The target is a YhcH/YjgK/YiaL family protein from Bacteroidota, or possibly one domain of it. The site is a surface of strands and loops with a short helical piece, and the binder is a nanobody. All structures and binding effects described here are computed, and none has been measured.

Target sequence: MIIDKVENLDRYALSEDLRAAIKENAKTDTEHFERGKFDIASDDSLFGIRLEYDTKDEGECLWEAHRKYVDVHLILEGEEMVFVNDIQSMKSSKPYVNADDYELFVGEAKDEVVLRKGMFLVLYPNEVHKTSVHHAKPNQVSKVVLKMLALR

Starting nanobody: QVQLQESGGGLVQAGGSLRLSCAASERISSSDIMGWFRQAPGREREFLAQIVWEGDPTYYAESVKDRTTISRDNAKNTVYLEMNNLNADDTGIYFCAAIGVEGRYSPQYTVYWGQGTQVTVSS

Predicted structure:
């Protein structure tokens, strides 16, 4: 797990394609925000998803992990809590969906972080995470999730 | 929008059993999760059990797993909760929930709650 401000991005050993995608998408204009998947690399090795939602109580949010892609979460507006634990400490609750690259889990948090506007969060396949949880009070989040193939 | 209707609540003697039903107003998607929750007075709603609508993964809260069963009847569009060996701590409002998991690669969730059914355990 990596969490920092986008201005500090160059401190981390990330692929050049991912670094460029983070910098570009951190500038996304939320007034003309078209929700959904968008391509970055022509071979699906790197793409993004634009999301908007209201944050929820922790009990209404689900634990998830991915097998194919590394996640990068970029908050453009709002804030959310993110809970994380290692996959070996979690129990699968819905089997892996290969077409959509997710599996759902139940278990307890090990780490808690607040992801705010101007920050990025990198989550690897072994890191089970619960996102979209409000910190203190409900708010609307505008987010880009970048997906990069974990094994190239 | 799916609507959920719980039934089977009421007064139960300590040591007894409950059997709750939750009927959905429309067909539940194969990828959806159905769950049971309860809320005692003055407490937060707690998870009890869940089931994936198509498939058999079931999961139970540790506190109730030894005496609780969740099941489904796809033809009736209904999910069931059975709980045995009831005690006073089991008193509360029992809610059915449908959790729609939508989206590709980064799933989004929508939780649809039933109205709840009161279960009261007496000695």
């Amino acid at each position: 797990m990596i969490i920092d401000k986008v201005e500090n991005l160059d401190r981390y050993a990330l692929s050049e394609d991912l670094r460029a995608a983070i910098k570009e998408n951190a500038k996304t204009d939320t007034e003309h925000f078209e929700r959904g998947k968008f391509d970055i690399a022509s071979d699906d090795s790197l793409f993004g998803i634009r999301l908007e939602y209201d944050t929820k109580d922790e009990g209404e949010c689900l634990w998830e992990a991915h097998r194919k892609y590394v996640d990068v979460h970029l908050i453009l507006e709002g804030e959310e809590m993110v809970f994380v634990n290692d996959i070996q400490s979690m129990k699968s609750s819905k089997p892996y969906v290969n077409a959509d690259d997710y599996e759902l889990f139940v278990g307890e948090a090990k780490d808690e972080v607040v992801l705010r506007k101007g920050m990025f969060l990198v989550l690897y396949p072994n890191e089970v995470h619960k996102t979209s949880v409000h910190h203190a009070k409900p708010n609307q989040v505008s987010k880009v999730v970048l997906k990069m193939l974990a094994l190239r | 929008q799916v609507q959920l209707q719980e039934s089977g609540g009421g007064l139960v003697q300590a040591g007894g059993s409950l059997r709750l039903s939750c009927a959905a107003s429309e067909r539940i998607s194969s990828s959806d999760i159905m769950g049971w929750f309860r809320q005692a007075p003055g407490r937060e709603r707690e998870f009890l059990a869940q089931i994936v609508w198509e498939g058999d993964p079931t999961y139970y809260a540790e506190s109730v797993k030894d005496r609780t069963t969740i099941s489904r009847d796809n033809a009736k569009n209904t999910v069931y909760l059975e709980m045995n060996n009831l005690n006073a701590d089991d008193t509360g409002i029992y809610f059915c929930a449908a959790i729609g998991v939508e989206g590709r690669y980064s799933p989004q969730y929508t939780v649809y709650w039933g109205q709840g059914t009161q279960v009261t355990v007496s000695s």

Numbering runs sequentially along each chain and follows no antibody scheme. Every edit is made in the binder, on the best design so far, called the incumbent.

Trial 1 is Val101Leu, in CDR3, where the valine rests against target Tyr102. In silico, the edit should lower affinity. The variant has no reliable pose, so a snug space that rejects the longer leucine is only a guess.

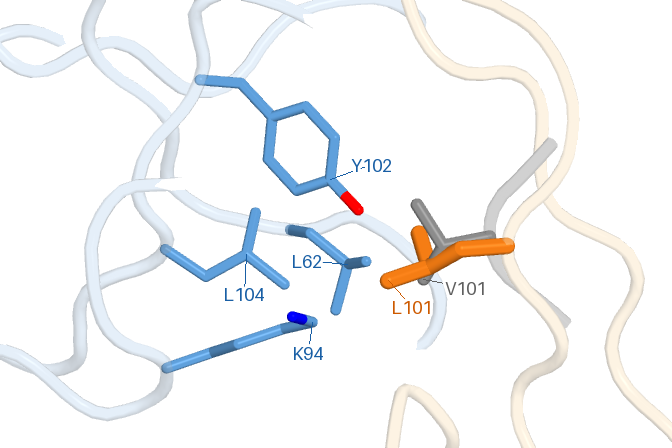
Val101Leu near target Leu62, Tyr102 and Leu104, with the old side chain gray, the new one orange and target residues blue. Dashes in these pictures mark polar contacts in a single prediction; the text counts only contacts that most of the models share.

Trial 2 combines Tyr105Leu, Gln108Ile and Thr110Asp in CDR3. Tyr105 lies against target Phe47, Tyr69 and Asp101, and its backbone hydrogen-bonds to target Asp100, His66 and Lys147. Gln108 touches target Leu51, while Thr110 has no consistent partner. The modelled mutant looks like a step backward. Its placement is uncertain, and no single edit can be blamed.

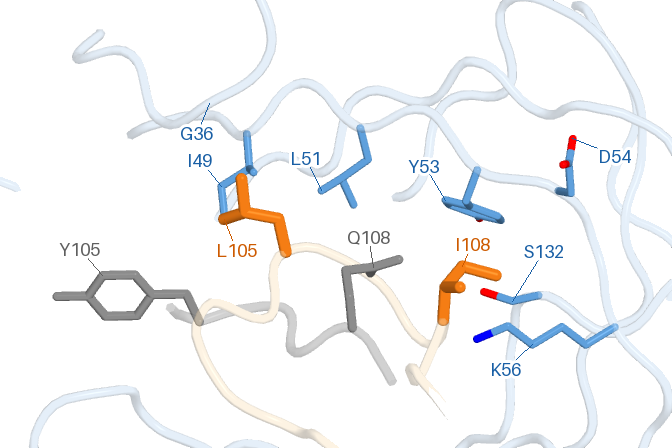
Tyr105Leu and Gln108Ile, laid onto the incumbent's pose, near target Ile49, Leu51 and Tyr53.

Trial 3, Arg104Tyr, replaces a CDR3 arginine that leans on target Asp100 and forms a salt bridge with it. The edit shifts predicted binding unfavorably. Again no dependable pose emerges, though a rigid ring may fit poorly where a flexible chain lay.

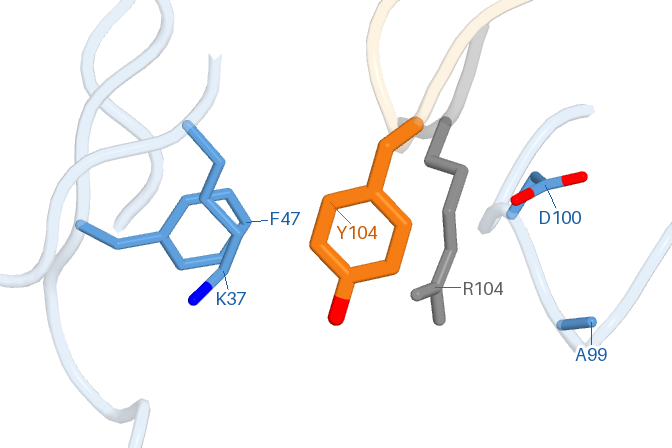
Arg104Tyr beside target Ala99 and Asp100.

Trial 4, Tyr105Asn, changes only the tyrosine that sits against target Phe47 and Tyr69. It makes the nanobody a poorer predicted binder. The pose is unresolved, but a short polar amide plausibly covers these aromatic neighbors badly.

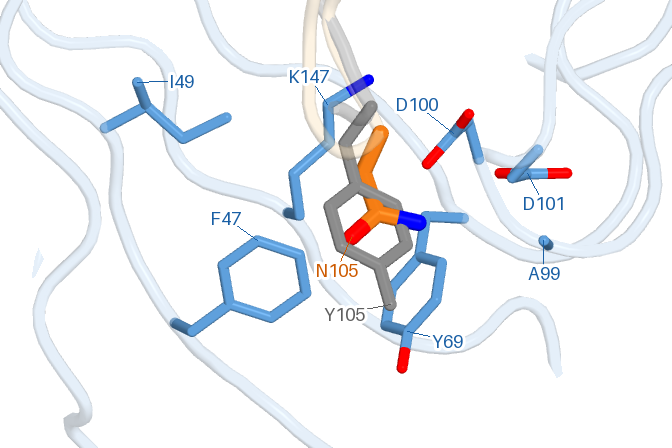
Tyr105Asn among target Phe47, Ile49, Tyr69 and Asp101.

Trial 5 is Ser31Asn in CDR1, where the serine's backbone hydrogen-bonds to target Lys94. The change is not expected to alter binding. Asparagine only grazes the lysine, while binder Val111 picks up target Glu60. The starting design remains the incumbent.

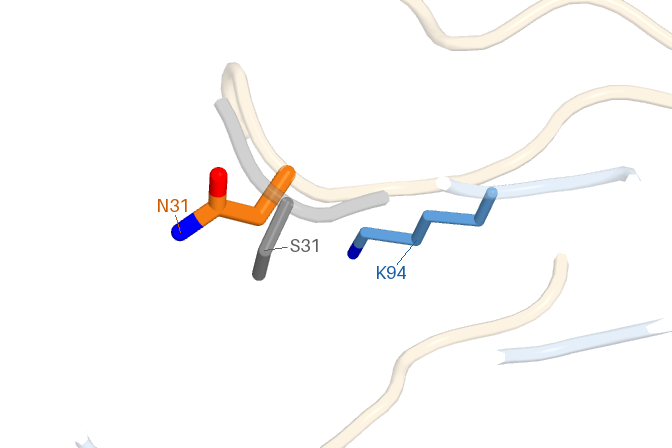
Ser31Asn beside target Lys94.

Trial 6, Pro57Val, replaces a CDR2 proline that just brushes target Ser93. In silico, it should raise affinity greatly, and it is carried forward. Valine settles against Ser93, binder Ile33 reaches target Leu62, and framework Phe47 meets target Gly59. Binder Ser31 loses its bond to target Lys94, and binder Tyr59 leaves target Ser92. Such scattered changes suggest that the nanobody reseats itself, perhaps because removing proline frees the backbone.

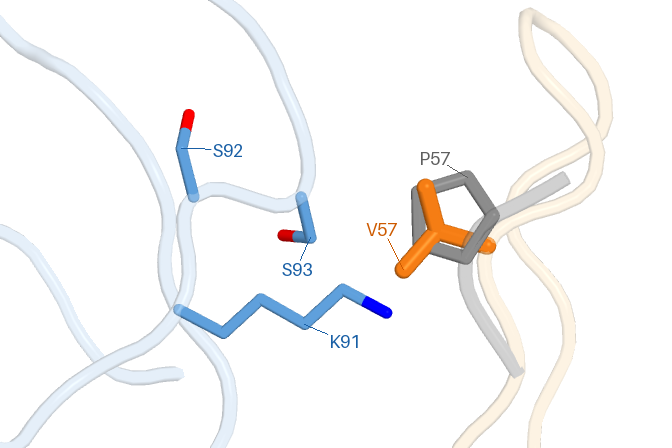
Pro57Val near target Lys91, Ser92 and Ser93, with the old binder laid onto the new pose.

Trial 7 is Arg104Asp. The arginine now hydrogen-bonds to the backbone of target Ala99 as well as pairing with target Asp100. This mutant looks like a large step backward in the model. The new carboxylate sits close to Asp100, so repulsion is the likely cause. Next door, binder Tyr105 gains contact with Asp100 but loses target Lys37 and Ile49.

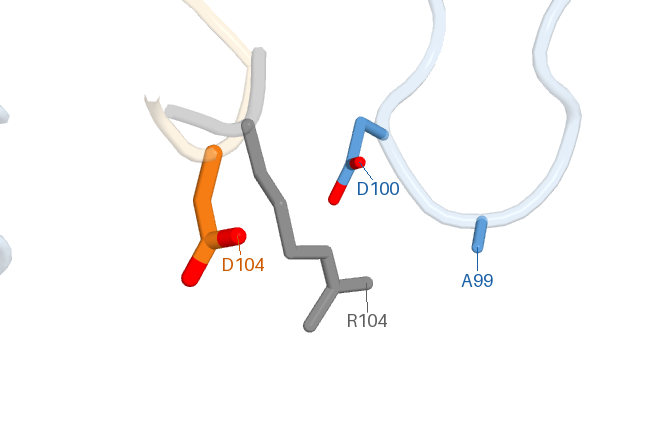
Arg104Asp beside target Ala99 and Asp100.

Trial 8 brings together Val52Thr and Gly55Thr in CDR2 and Pro107Val in CDR3. Val52 touches target Ser93, Gly55 makes no lasting contact, and Pro107 rests on target Glu64 and Tyr102. The set shifts predicted binding favorably and joins the incumbent. Thr52 and Val107 keep their predecessors' partners, while Thr55 hydrogen-bonds to the backbone of Ser93 and lies against target Pro95. Binder Glu54 also gains a salt bridge to target Lys94. A firmer CDR2 grip may explain the gain, but this trial cannot divide the credit.

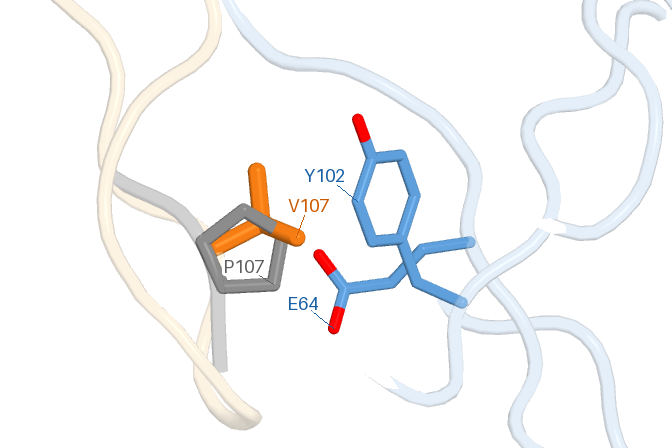
Pro107Val against target Glu64 and Tyr102.

Trial 9, Ser31Tyr, puts a large ring where serine now barely reaches target Lys94. The result is an equivalent predicted binder and is not kept. Tyrosine finds no steady partner, and the salt bridge to Lys94 passes from binder Glu54 to binder Asp32. Position 31 seems peripheral.

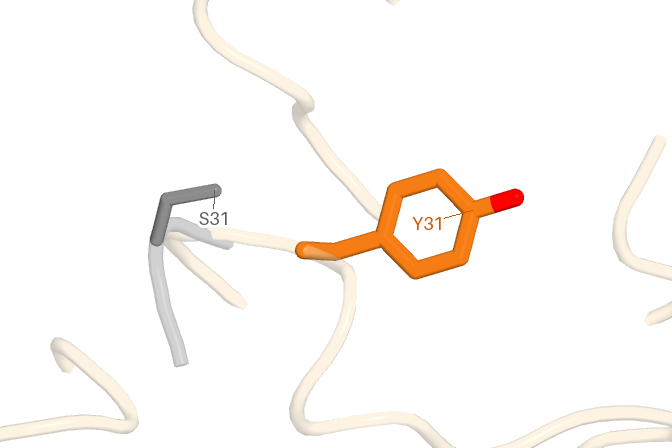
Ser31Tyr, with the old binder laid onto the new pose and no target residue close enough to draw.

Trial 10, Arg104Lys, keeps the positive charge facing target Ala99 and Asp100. The swap does not alter computed binding, and arginine stays. Lysine still lies along Asp100 but makes neither the salt bridge nor the hydrogen bond, so those bonds appear dispensable.

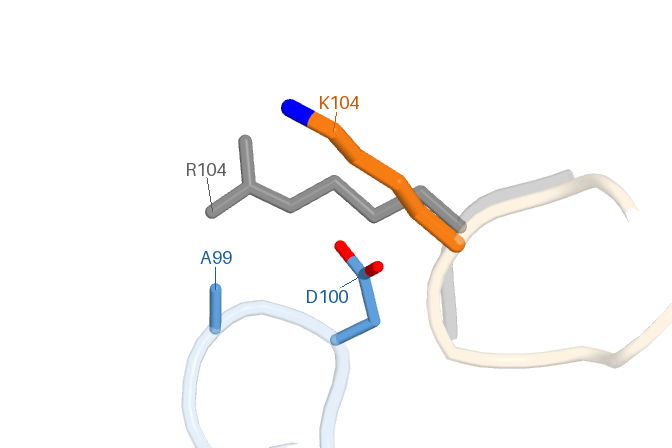
Arg104Lys beside target Ala99 and Asp100.

Trial 11 combines Arg104Met, Tyr105Met and Tyr109Gln. Arg104 pairs with target Asp100, and Tyr105 covers target Phe47, Tyr69, Asp100 and Asp101. Tyr109, also in CDR3, touches target Cys61 and Leu62 and hydrogen-bonds to the Leu62 backbone and target Glu64. In silico, the set should leave affinity about the same, so the incumbent stands. Both methionines preserve the old packing, and Gln109 keeps Cys61 and Leu62 while its backbone bonds to target Lys56. Long, flexible side chains seem adequate at 104 and 105, although the edits could offset one another.

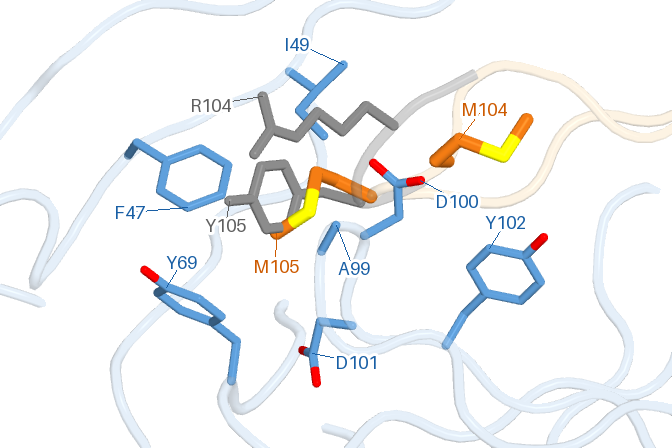
Arg104Met and Tyr105Met near target Phe47, Tyr69, Asp100 and Asp101.

Trial 12, Tyr109Ala, removes the ring that engages target Cys61, Leu62 and Glu64. The modelled mutant looks like an improvement and becomes the incumbent. Alanine still touches Leu62, and its backbone hydrogen-bonds to target Lys56. Binder Val101 moves onto Leu62 as binder Ile33 and Ile99 leave it, and binder Tyr105 regains target Lys37 and His66. The smaller residue probably lets CDR3 seat better, which shows that a side chain with many contacts can still be a hindrance.

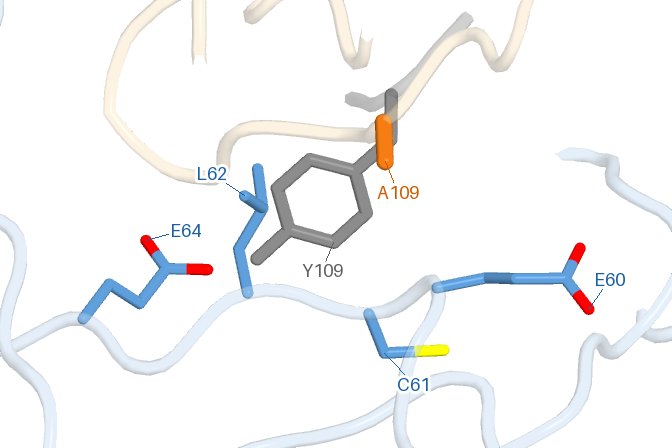
Tyr109Ala near target Glu60, Cys61, Leu62 and Glu64.

Trial 13, Thr55Ala, trims the threonine that bonds to the backbone of target Ser93 and touches target Pro95. It shifts predicted binding unfavorably. Alanine scarcely reaches Ser93, and binder Glu54 loses its salt bridge to target Lys94. Threonine's hydroxyl and methyl groups therefore seem useful, supporting a role for Thr55 in the earlier combined gain.

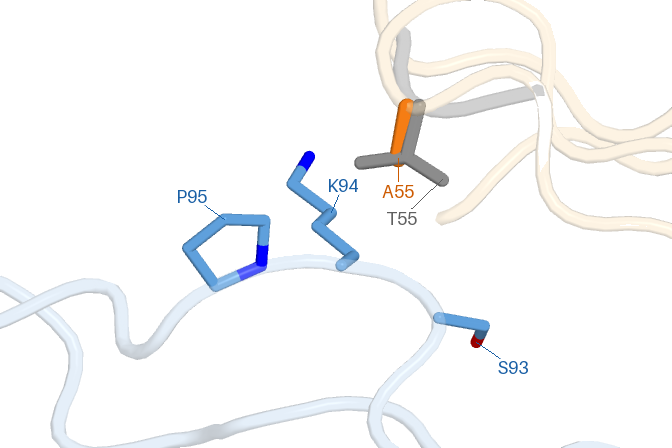
Thr55Ala beside target Ser93, Lys94 and Pro95.

Trial 14 is Val57Asp, where valine lies against target Lys91 and Ser93. It makes the nanobody a far poorer predicted binder. Aspartate hardly touches Ser93 and forms no salt bridge with Lys91, and the hydrogen bond to the Ser93 backbone passes from binder Thr55 to Thr52. Since aspartate also removes proline's constraint, backbone freedom alone cannot explain valine's advantage. Nonpolar packing probably matters.

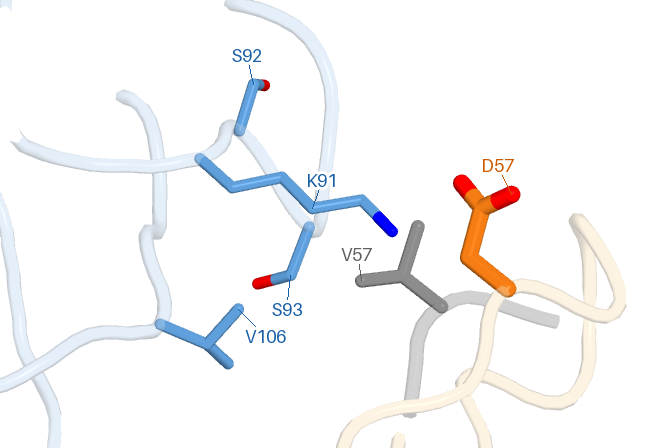
Val57Asp near target Lys91, Ser93 and Val106.

Trial 15, Glu54Gln, neutralizes the CDR2 glutamate paired with target Lys94. The change is not expected to alter binding, and glutamate stays. Glutamine only skims Lys94 and target Pro95. The salt bridge apparently adds little, perhaps because water competes for both charges.

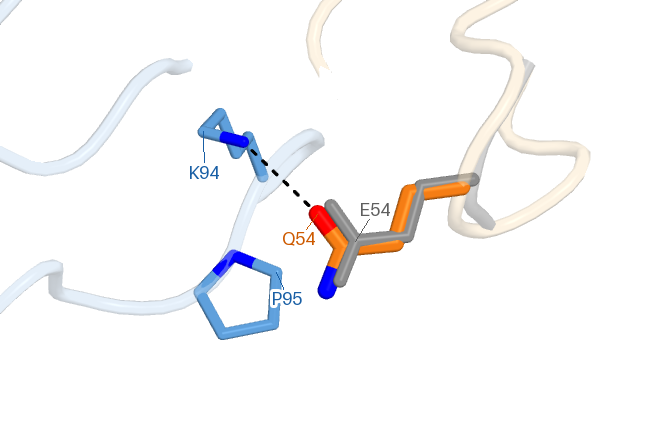
Glu54Gln beside target Lys94 and Pro95.

Trial 16 is Gln108Ile alone. The glutamine now rests on target Tyr53 and hydrogen-bonds to target Ser132. In silico, affinity should be essentially unchanged, so the edit is not kept. Isoleucine retains Tyr53 without the hydrogen bond, suggesting that packing suffices. It also makes this edit a less likely culprit in trial 2, although the background differs.

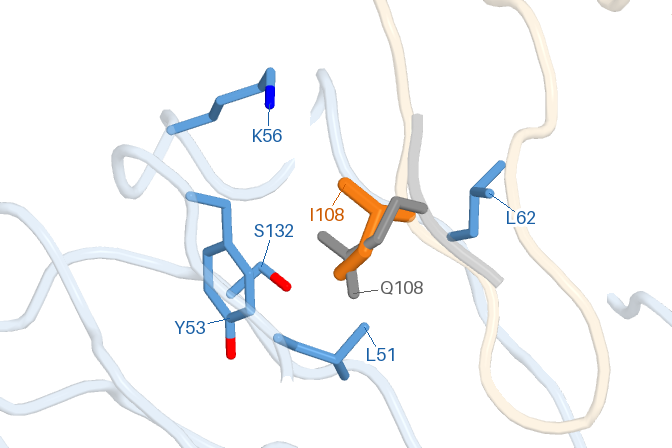
Gln108Ile near target Leu51, Tyr53 and Ser132.

The best design overall comes from trial 12 and carries Val52Thr, Gly55Thr, Pro57Val, Pro107Val and Tyr109Ala. It is predicted to bind far better than the start, with a confidently modelled interface.

Final nanobody: QVQLQESGGGLVQAGGSLRLSCAASERISSSDIMGWFRQAPGREREFLAQITWETDVTYYAESVKDRTTISRDNAKNTVYLEMNNLNADDTGIYFCAAIGVEGRYSVQATVYWGQGTQVTVSS

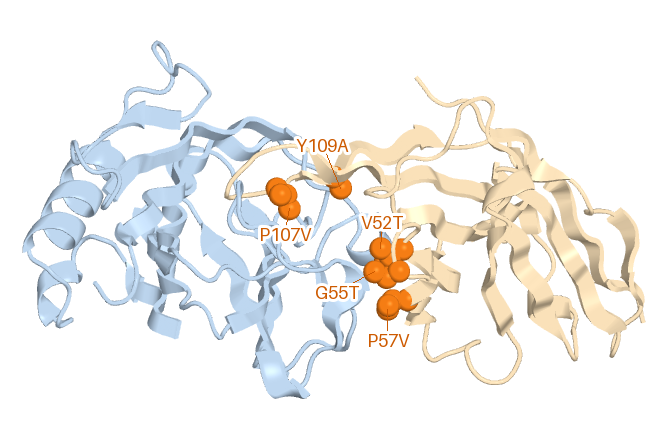
The final complex, with the target pale blue, the binder pale orange and side chains that differ from the start as orange spheres.

The predictions favor a binder that holds this target with both CDR2 and CDR3. Along the target stretch from Lys91 to Pro95, they favor a nonpolar valine at binder position 57 and a threonine at 55 that bonds to the target backbone. Aspartate at 57 and alanine at 55 are best avoided.

In CDR3, binder position 105 suits a large side chain with ample nonpolar surface against target Phe47: tyrosine or possibly methionine, but not asparagine. Position 104, beside target Asp100, suits a long, flexible chain such as arginine or lysine. Tyrosine is disfavored there, and a negative charge strongly so. Near target Leu62, compact residues are preferred, with valine over leucine at binder 101 and alanine over tyrosine at 109. Binder positions 31, 54 and 108 tolerate the substitutions tried singly. Across the site, the predictions favor close fit and backbone hydrogen bonds more than salt bridges.